Designing a small helical binder against an Hpt domain protein, one change at a time

The target was the Hpt domain protein from Pirellula sp. SH-Sr6A, and the binder was a single chain of 72 residues.

Target sequence: MLMNKKLHSPLAFDPDFTPVLIEFVSNLRLRDAAIREALRSKDLPSLRRIAHQLKGAFGAYGFPALTNLAADVERLIDSGEGLRDIAIASDRLLDAMSLVSAEPETL

Starting binder, our first baseline: SLREAFREFIRLLREEGLSPREAIEEVARKYGGESPEVSELIREFQEYLDENPADRPEARHYMVKLFLEFEQ

Structure prediction before any mutation:
Amino acid sequence: MLMNKKLHSPLAFDPDFTPVLIEFVSNLRLRDAAIREALRSKDLPSLRRIAHQLKGAFGAYGFPALTNLAADVERLIDSGEGLRDIAIASDRLLDAMSLVSAEPETL
Amino acid sequence: SLREAFREFIRLLREEGLSPREAIEEVARKYGGESPEVSELIREFQEYLDENPADRPEARHYMVKLFLEFEQ
């Protein structure tokens, strides 16, 4: 059985960021649900707005891999790509979001 | 200090329930004029709010970004 490795932020080591980081990570389930709903309803303007917001937030909170994944979703929508490619990119973002942790990385 | 101003801004949002505008105005009253860095941080955040009608999550993320830039 492979252990899933969580994604961590260097800001988790700074106690002044702990409250905002915990709150941000805890709210990712709401962002997850909003992405899934936008995909189901084919609401690309909402999906783009969520991806743009997540790109900024992941950049601010020190999750560069997720910044890139969110940027990919936004870029594909702006390029006029088909729903299949947008859904694939969105699923990659959702998968990575499920690994995000507010805890400091050990060792 | 920048760190103290940042900490108070976050506290005002989370513990006092203030809007980002209310929180930065209180931080400006407490810490404005403390140093050029603090004054500039406050000014840049207020400009952001003027250009981006408040969405609390986005405003909070932007303050985190600004603080990290200014602490450099």

Every structure and every effect on binding described here was computed; the effects are plausible, but none has been measured.

We began in helix 4, the binder's last helix, with the substitution F67H. In the baseline, the binder's Phe67 packed against the target's Phe17. The histidine design was strongly disfavored by the calculation, and the baseline stayed. No reliable pose came out of the modelling, so its new contacts can't be read. A likely reason is polarity: histidine is a poorer match than phenylalanine for a greasy, aromatic neighbor.

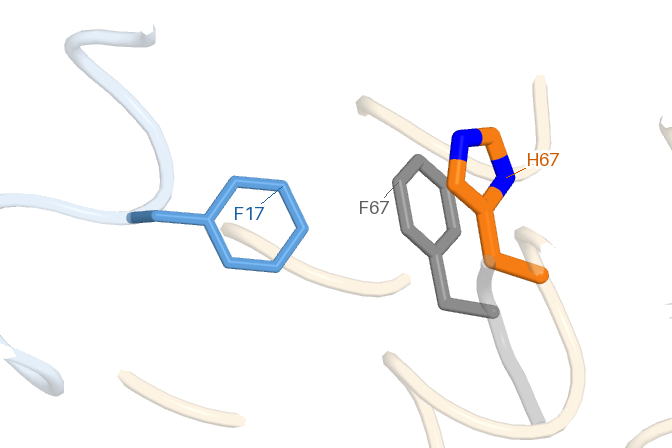
F67H on the binder, laid onto the earlier design's pose, with the old side chain in gray, the new one in orange and the target's Phe17 in blue. These views use one predicted model apiece and draw its polar contacts as dashes; the discussion ignores those that don't recur across predictions.

The next design carried V64Y, one turn earlier in helix 4. The binder's Val64 had been sitting against the target's Phe17 and Tyr61. With tyrosine there, the design was a far poorer predicted binder, and we kept the baseline. Again the model gave no pose worth interpreting. Size is the simplest suspect, since tyrosine is much larger than valine and may not have fitted the space.

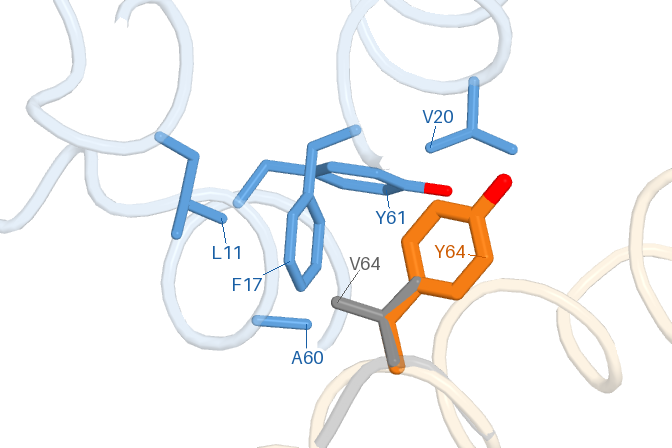
V64Y on the binder, laid onto the earlier design's pose, with the target's Leu11, Phe17, Val20, Ala60 and Tyr61.

Then came H61D, also in helix 4. The binder's His61 packed on the target's Ala57 and Tyr61 and hydrogen-bonded to Tyr61. This substitution was predicted to stabilize the complex by a large margin, and it became the new baseline. Asp61 kept the hydrogen bond and the packing on Tyr61, but lost the contact with Ala57, while the binder's Glu58 no longer packed on the target's Gln53. Fewer contacts don't explain a large gain. Aspartate's negative charge may simply suit this spot better.

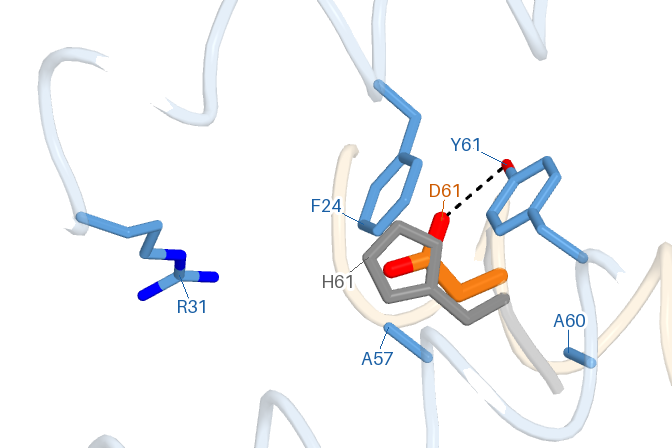
H61D on the binder, with the target's Phe24, Arg31, Ala57, Ala60 and Tyr61.

D55S took us to the loop just before helix 4, where the binder's Asp55 had no steady contact with the target. The calculation was indifferent: this design ranked about level with the baseline, which we kept. Ser55 touched nothing steadily either. A few contacts shifted elsewhere, with the binder's Arg60 gaining a hydrogen bond to the target's Asn27 and Val64 losing its packing on Ala60. A residue that doesn't reach the target probably has little to offer or to lose.

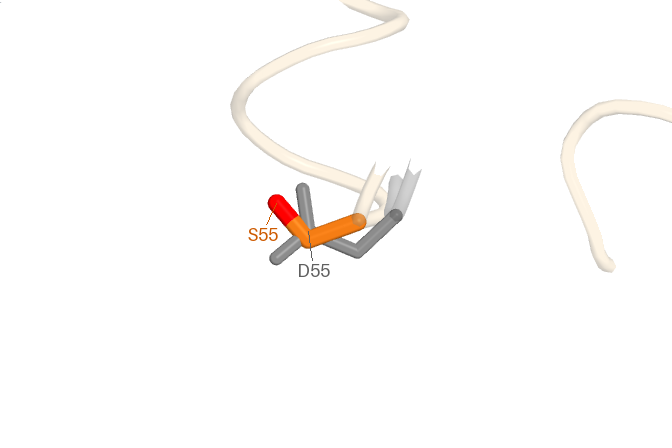
D55S on the binder, with no target residue close enough to be drawn.

S19T was a similar case, in the loop after helix 1. The binder's Ser19 made no steady contact with the target. The predicted binding was essentially unchanged, so the baseline stood. Thr19 made no steady contact either, and the two side chains are both small and polar, so a neutral result is unsurprising.

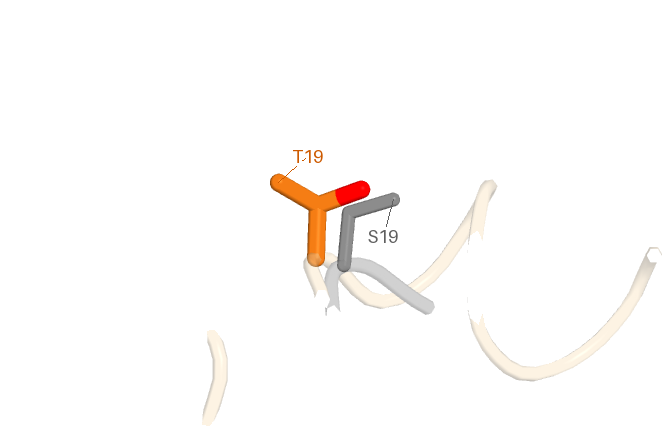
S19T on the binder, with no target residue close enough to be drawn.

The following design combined two substitutions, R3P in helix 1 and R60A in helix 4. The binder's Arg3 formed salt bridges with the target's Asp14 and Asp16 and packed on Asp16. Arg60 packed on Val20 and Phe24, paired with Glu23 and hydrogen-bonded to Tyr61. Together the changes were predicted to destabilize the complex severely, and the baseline stayed. There was no dependable pose. Two positive charges facing acidic residues had gone at once, which may be the cause, but this design can't divide the blame between them.

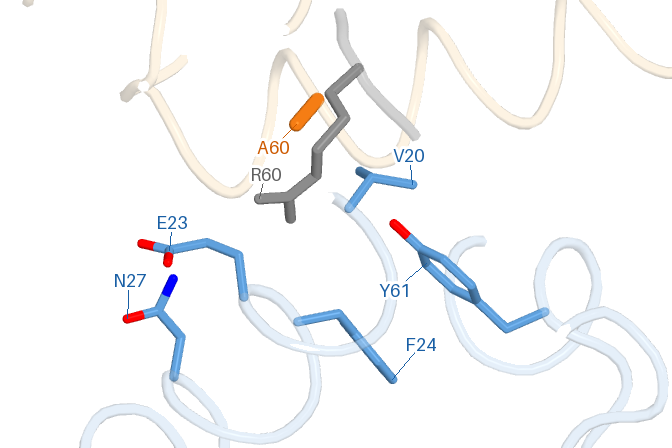
R60A on the binder, with the target's Val20, Glu23, Phe24, Asn27 and Tyr61.

F67Y returned to the position facing the target's Phe17, this time keeping an aromatic ring. Even so, the calculation strongly disfavored it, and the baseline was unchanged. Tyr67 still packed on Phe17 and added Leu11. Nearby, however, the binder's Val64 lost its packing on Phe17 and Ala60, and Arg60 lost Val20. Tyrosine is phenylalanine plus a hydroxyl group, so that extra polarity or bulk was probably unwelcome here.

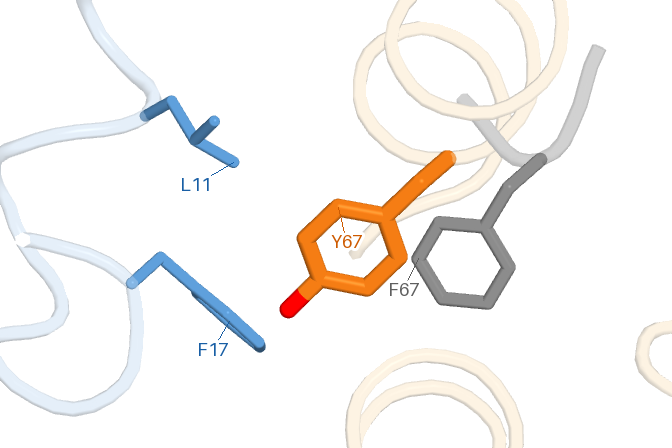
F67Y on the binder, with the target's Leu11 and Phe17.

With R14D we moved to the far end of helix 1. The binder's Arg14 packed on the target's Pro19 and Glu23 and formed a salt bridge with Glu23. The aspartate design was a far poorer predicted binder and was not carried forward. Asp14 made no steady contact, and the binder's Arg60 lost both its salt bridge with Glu23 and its hydrogen bond to Tyr61. Putting a short, negative side chain near a negative glutamate likely cost both reach and charge.

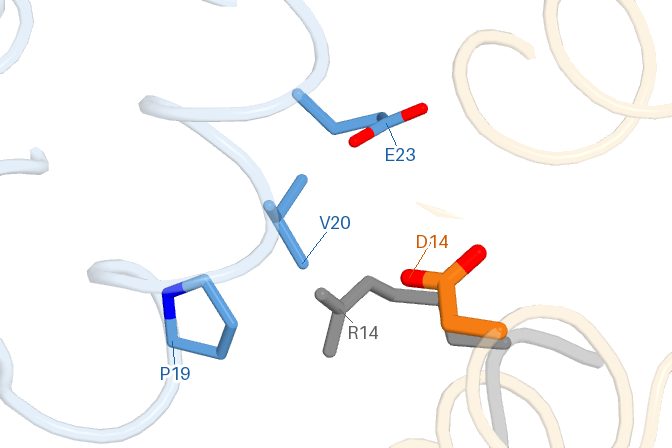
R14D on the binder, with the target's Pro19, Val20 and Glu23.

V64M tested a longer, flexible, still greasy side chain in helix 4. The baseline's Val64 packed on the target's Phe17, Ala60 and Tyr61. Methionine was predicted to weaken binding greatly, so valine stayed. Met64 held on to Phe17 and Tyr61 but lost Ala60. The contact change is small for so large a penalty; as with tyrosine at this position, greater size is the plausible culprit.

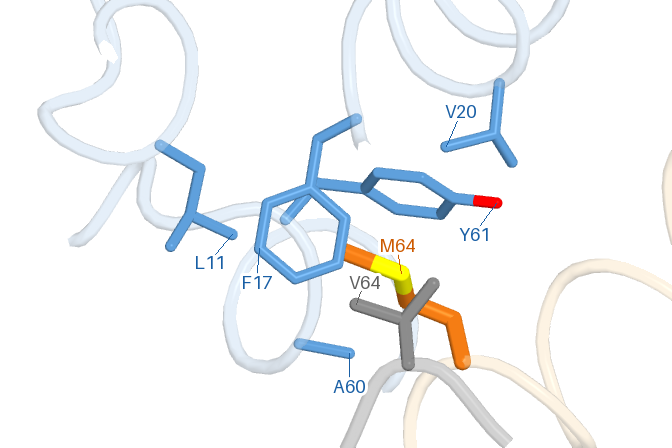
V64M on the binder, with the target's Leu11, Phe17, Val20, Ala60 and Tyr61.

R3V changed the binder's Arg3 on its own. As before, that arginine bridged to the target's Asp14 and Asp16. The design fell far below the baseline in predicted binding and was set aside. Its pose was too uncertain to give contacts. Valine has no charge to offer two aspartates, which is the likely reason. This also showed that losing Arg3 could be heavily penalized without any change at Arg60.

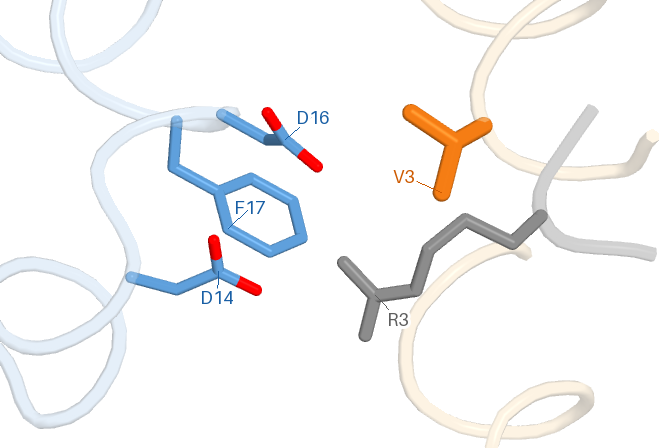
R3V on the binder, with the target's Asp14, Asp16 and Phe17.

R14N replaced the same helix 1 arginine, which packed on Pro19 and Glu23 and bridged to Glu23, with a short, neutral, polar residue. The calculation disfavored it strongly, and Arg14 remained in the baseline. Asn14 only grazed the target's Pro19, Val20 and Glu23, and the binder's Arg60 again lost its salt bridge with Glu23. Since asparagine carries no charge, repulsion can't be the whole story at this position; short reach probably matters too.

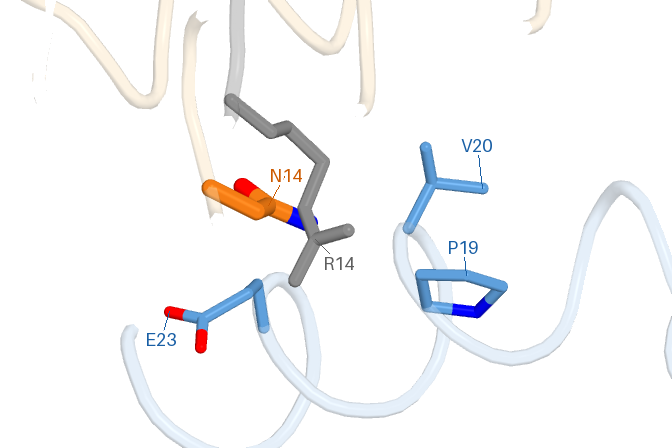
R14N on the binder, with the target's Pro19, Val20 and Glu23.

R14L put a greasy side chain in that same place, giving up the arginine's salt bridge with Glu23. This design was a better predicted binder, by a clear but not large step, and became the new baseline. Leu14 packed on the target's Pro19 and Val20. Elsewhere, the binder's Arg60 gained a hydrogen bond to Asn27, and Val64 gained packing on Val20. Leucine's greasy surface probably suits Pro19 and Val20, which would fit the failure of the short, polar replacements.

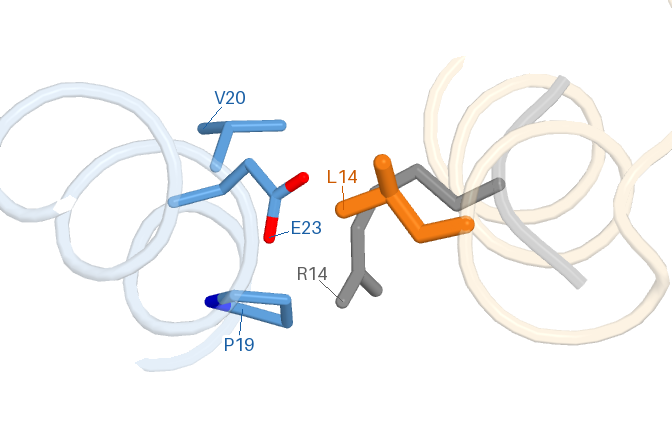
R14L on the binder, with the target's Pro19, Val20 and Glu23.

L68E came next, near the end of helix 4. The binder's Leu68 packed on the target's Leu11 and Phe17. Glutamate there was predicted to destabilize the complex badly, and the baseline held. No credible pose was found. The probable reason is plain: a charged side chain is a bad match for two greasy neighbors.

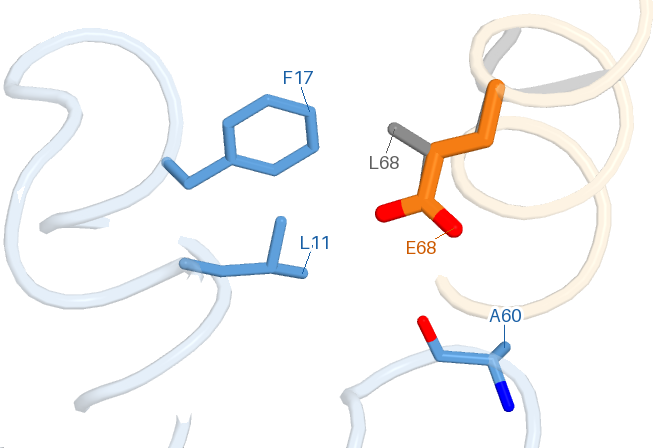
L68E on the binder, laid onto the earlier design's pose, with the target's Leu11, Phe17 and Ala60.

Another pair followed: R21K in helix 2, where the binder's Arg21 had no steady contact with the target, and F67L in helix 4, where Phe67 packed on Phe17. The calculation favored the pair by a clear margin, and both changes entered the baseline. Lys21 still touched nothing steadily, while Leu67 kept its hold on Phe17. The binder's Arg3 now packed on Phe17 as well, and Asp61 on Ala57. Leucine is greasy like phenylalanine, so it plausibly suits the site, but no design separated the two substitutions.

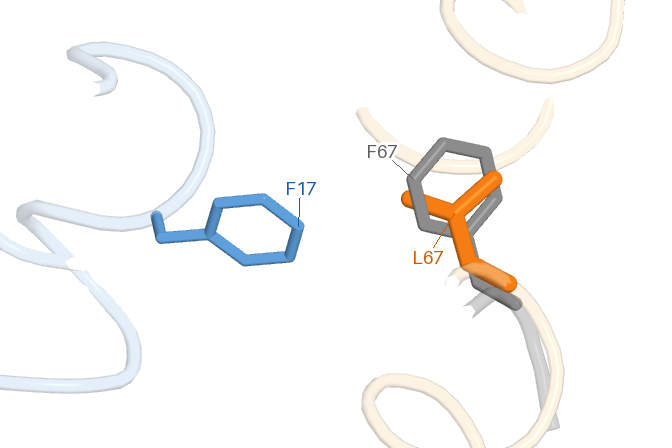
F67L on the binder, with the target's Phe17.

E58Y changed the start of helix 4, where the binder's Glu58 hydrogen-bonded to the target's Gln53. Tyrosine made a poorer predicted binder, though not drastically so, and the baseline stayed. Tyr58 packed on Arg31 and Gln53 and hydrogen-bonded to Arg31. Meanwhile, the binder's Leu14 lost Val20, and Arg60 lost Phe24 and Asn27. The bulkier side chain may have gained local contacts at the expense of others.

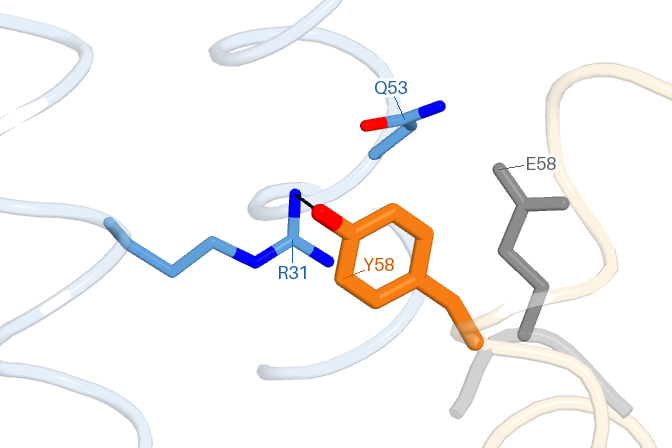
E58Y on the binder, with the target's Arg31 and Gln53.

D61K reversed the charge at position 61, where Asp61 packed on Ala57 and Tyr61 and hydrogen-bonded to Tyr61. The design was disfavored by a wide margin and not adopted. The binder settled in a different pose, with Lys61 just brushing the target's Asp14. A long, positive side chain apparently can't stand in for aspartate here.

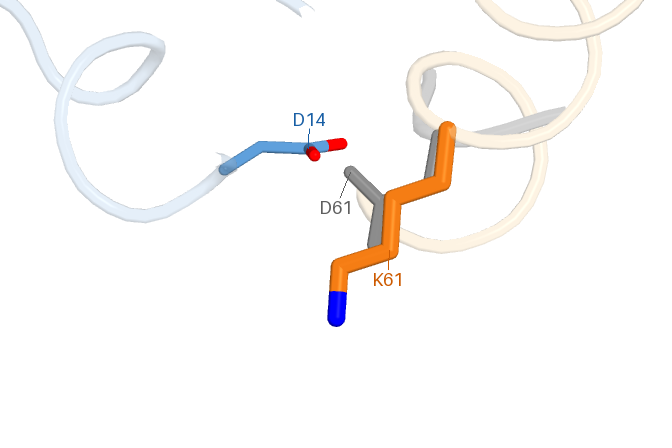
D61K on the binder, with the old binder laid onto the new pose and the target's Asp14 shown.

That left the design carrying H61D, R14L, R21K and F67L as the best of all, a far better predicted binder than the starting one.

Final binder: SLREAFREFIRLLLEEGLSPKEAIEEVARKYGGESPEVSELIREFQEYLDENPADRPEARDYMVKLLLEFEQ

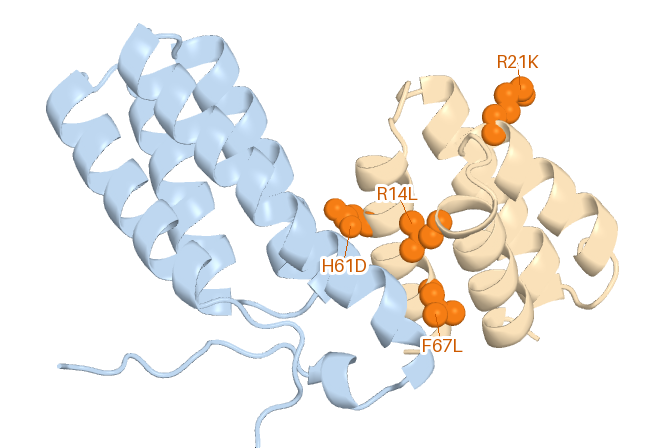
The whole final complex, with the target in pale blue, the binder in pale orange and the side chains that differ from the start as orange spheres.

So what does this target want from a binder? The predictions favor two helices, 1 and 4, working together. Near the start of helix 1, they favor a positive charge at position 3, facing the target's Asp14 and Asp16. Arg7 also pairs with Asp16, and Phe6 and Ile10 cover Phe17 and Val20, though none of these three was varied. At position 14, leucine was preferred to arginine, and short polar residues are best avoided.

In helix 4, the predictions favor aspartate at 61, beside Tyr61, over histidine or lysine. Position 64 wants a compact valine, not methionine or tyrosine. Positions 67 and 68 face Phe17 and call for greasy side chains: avoid histidine or tyrosine at 67 and glutamate at 68. Leucine at 67 looks good, but it was only tried alongside R21K. Glu58 was preferred to tyrosine. Arg60 makes many contacts, yet its own worth remains open, because it was only changed together with Arg3. Loop positions 19 and 55, away from the target, mattered little in the changes tried.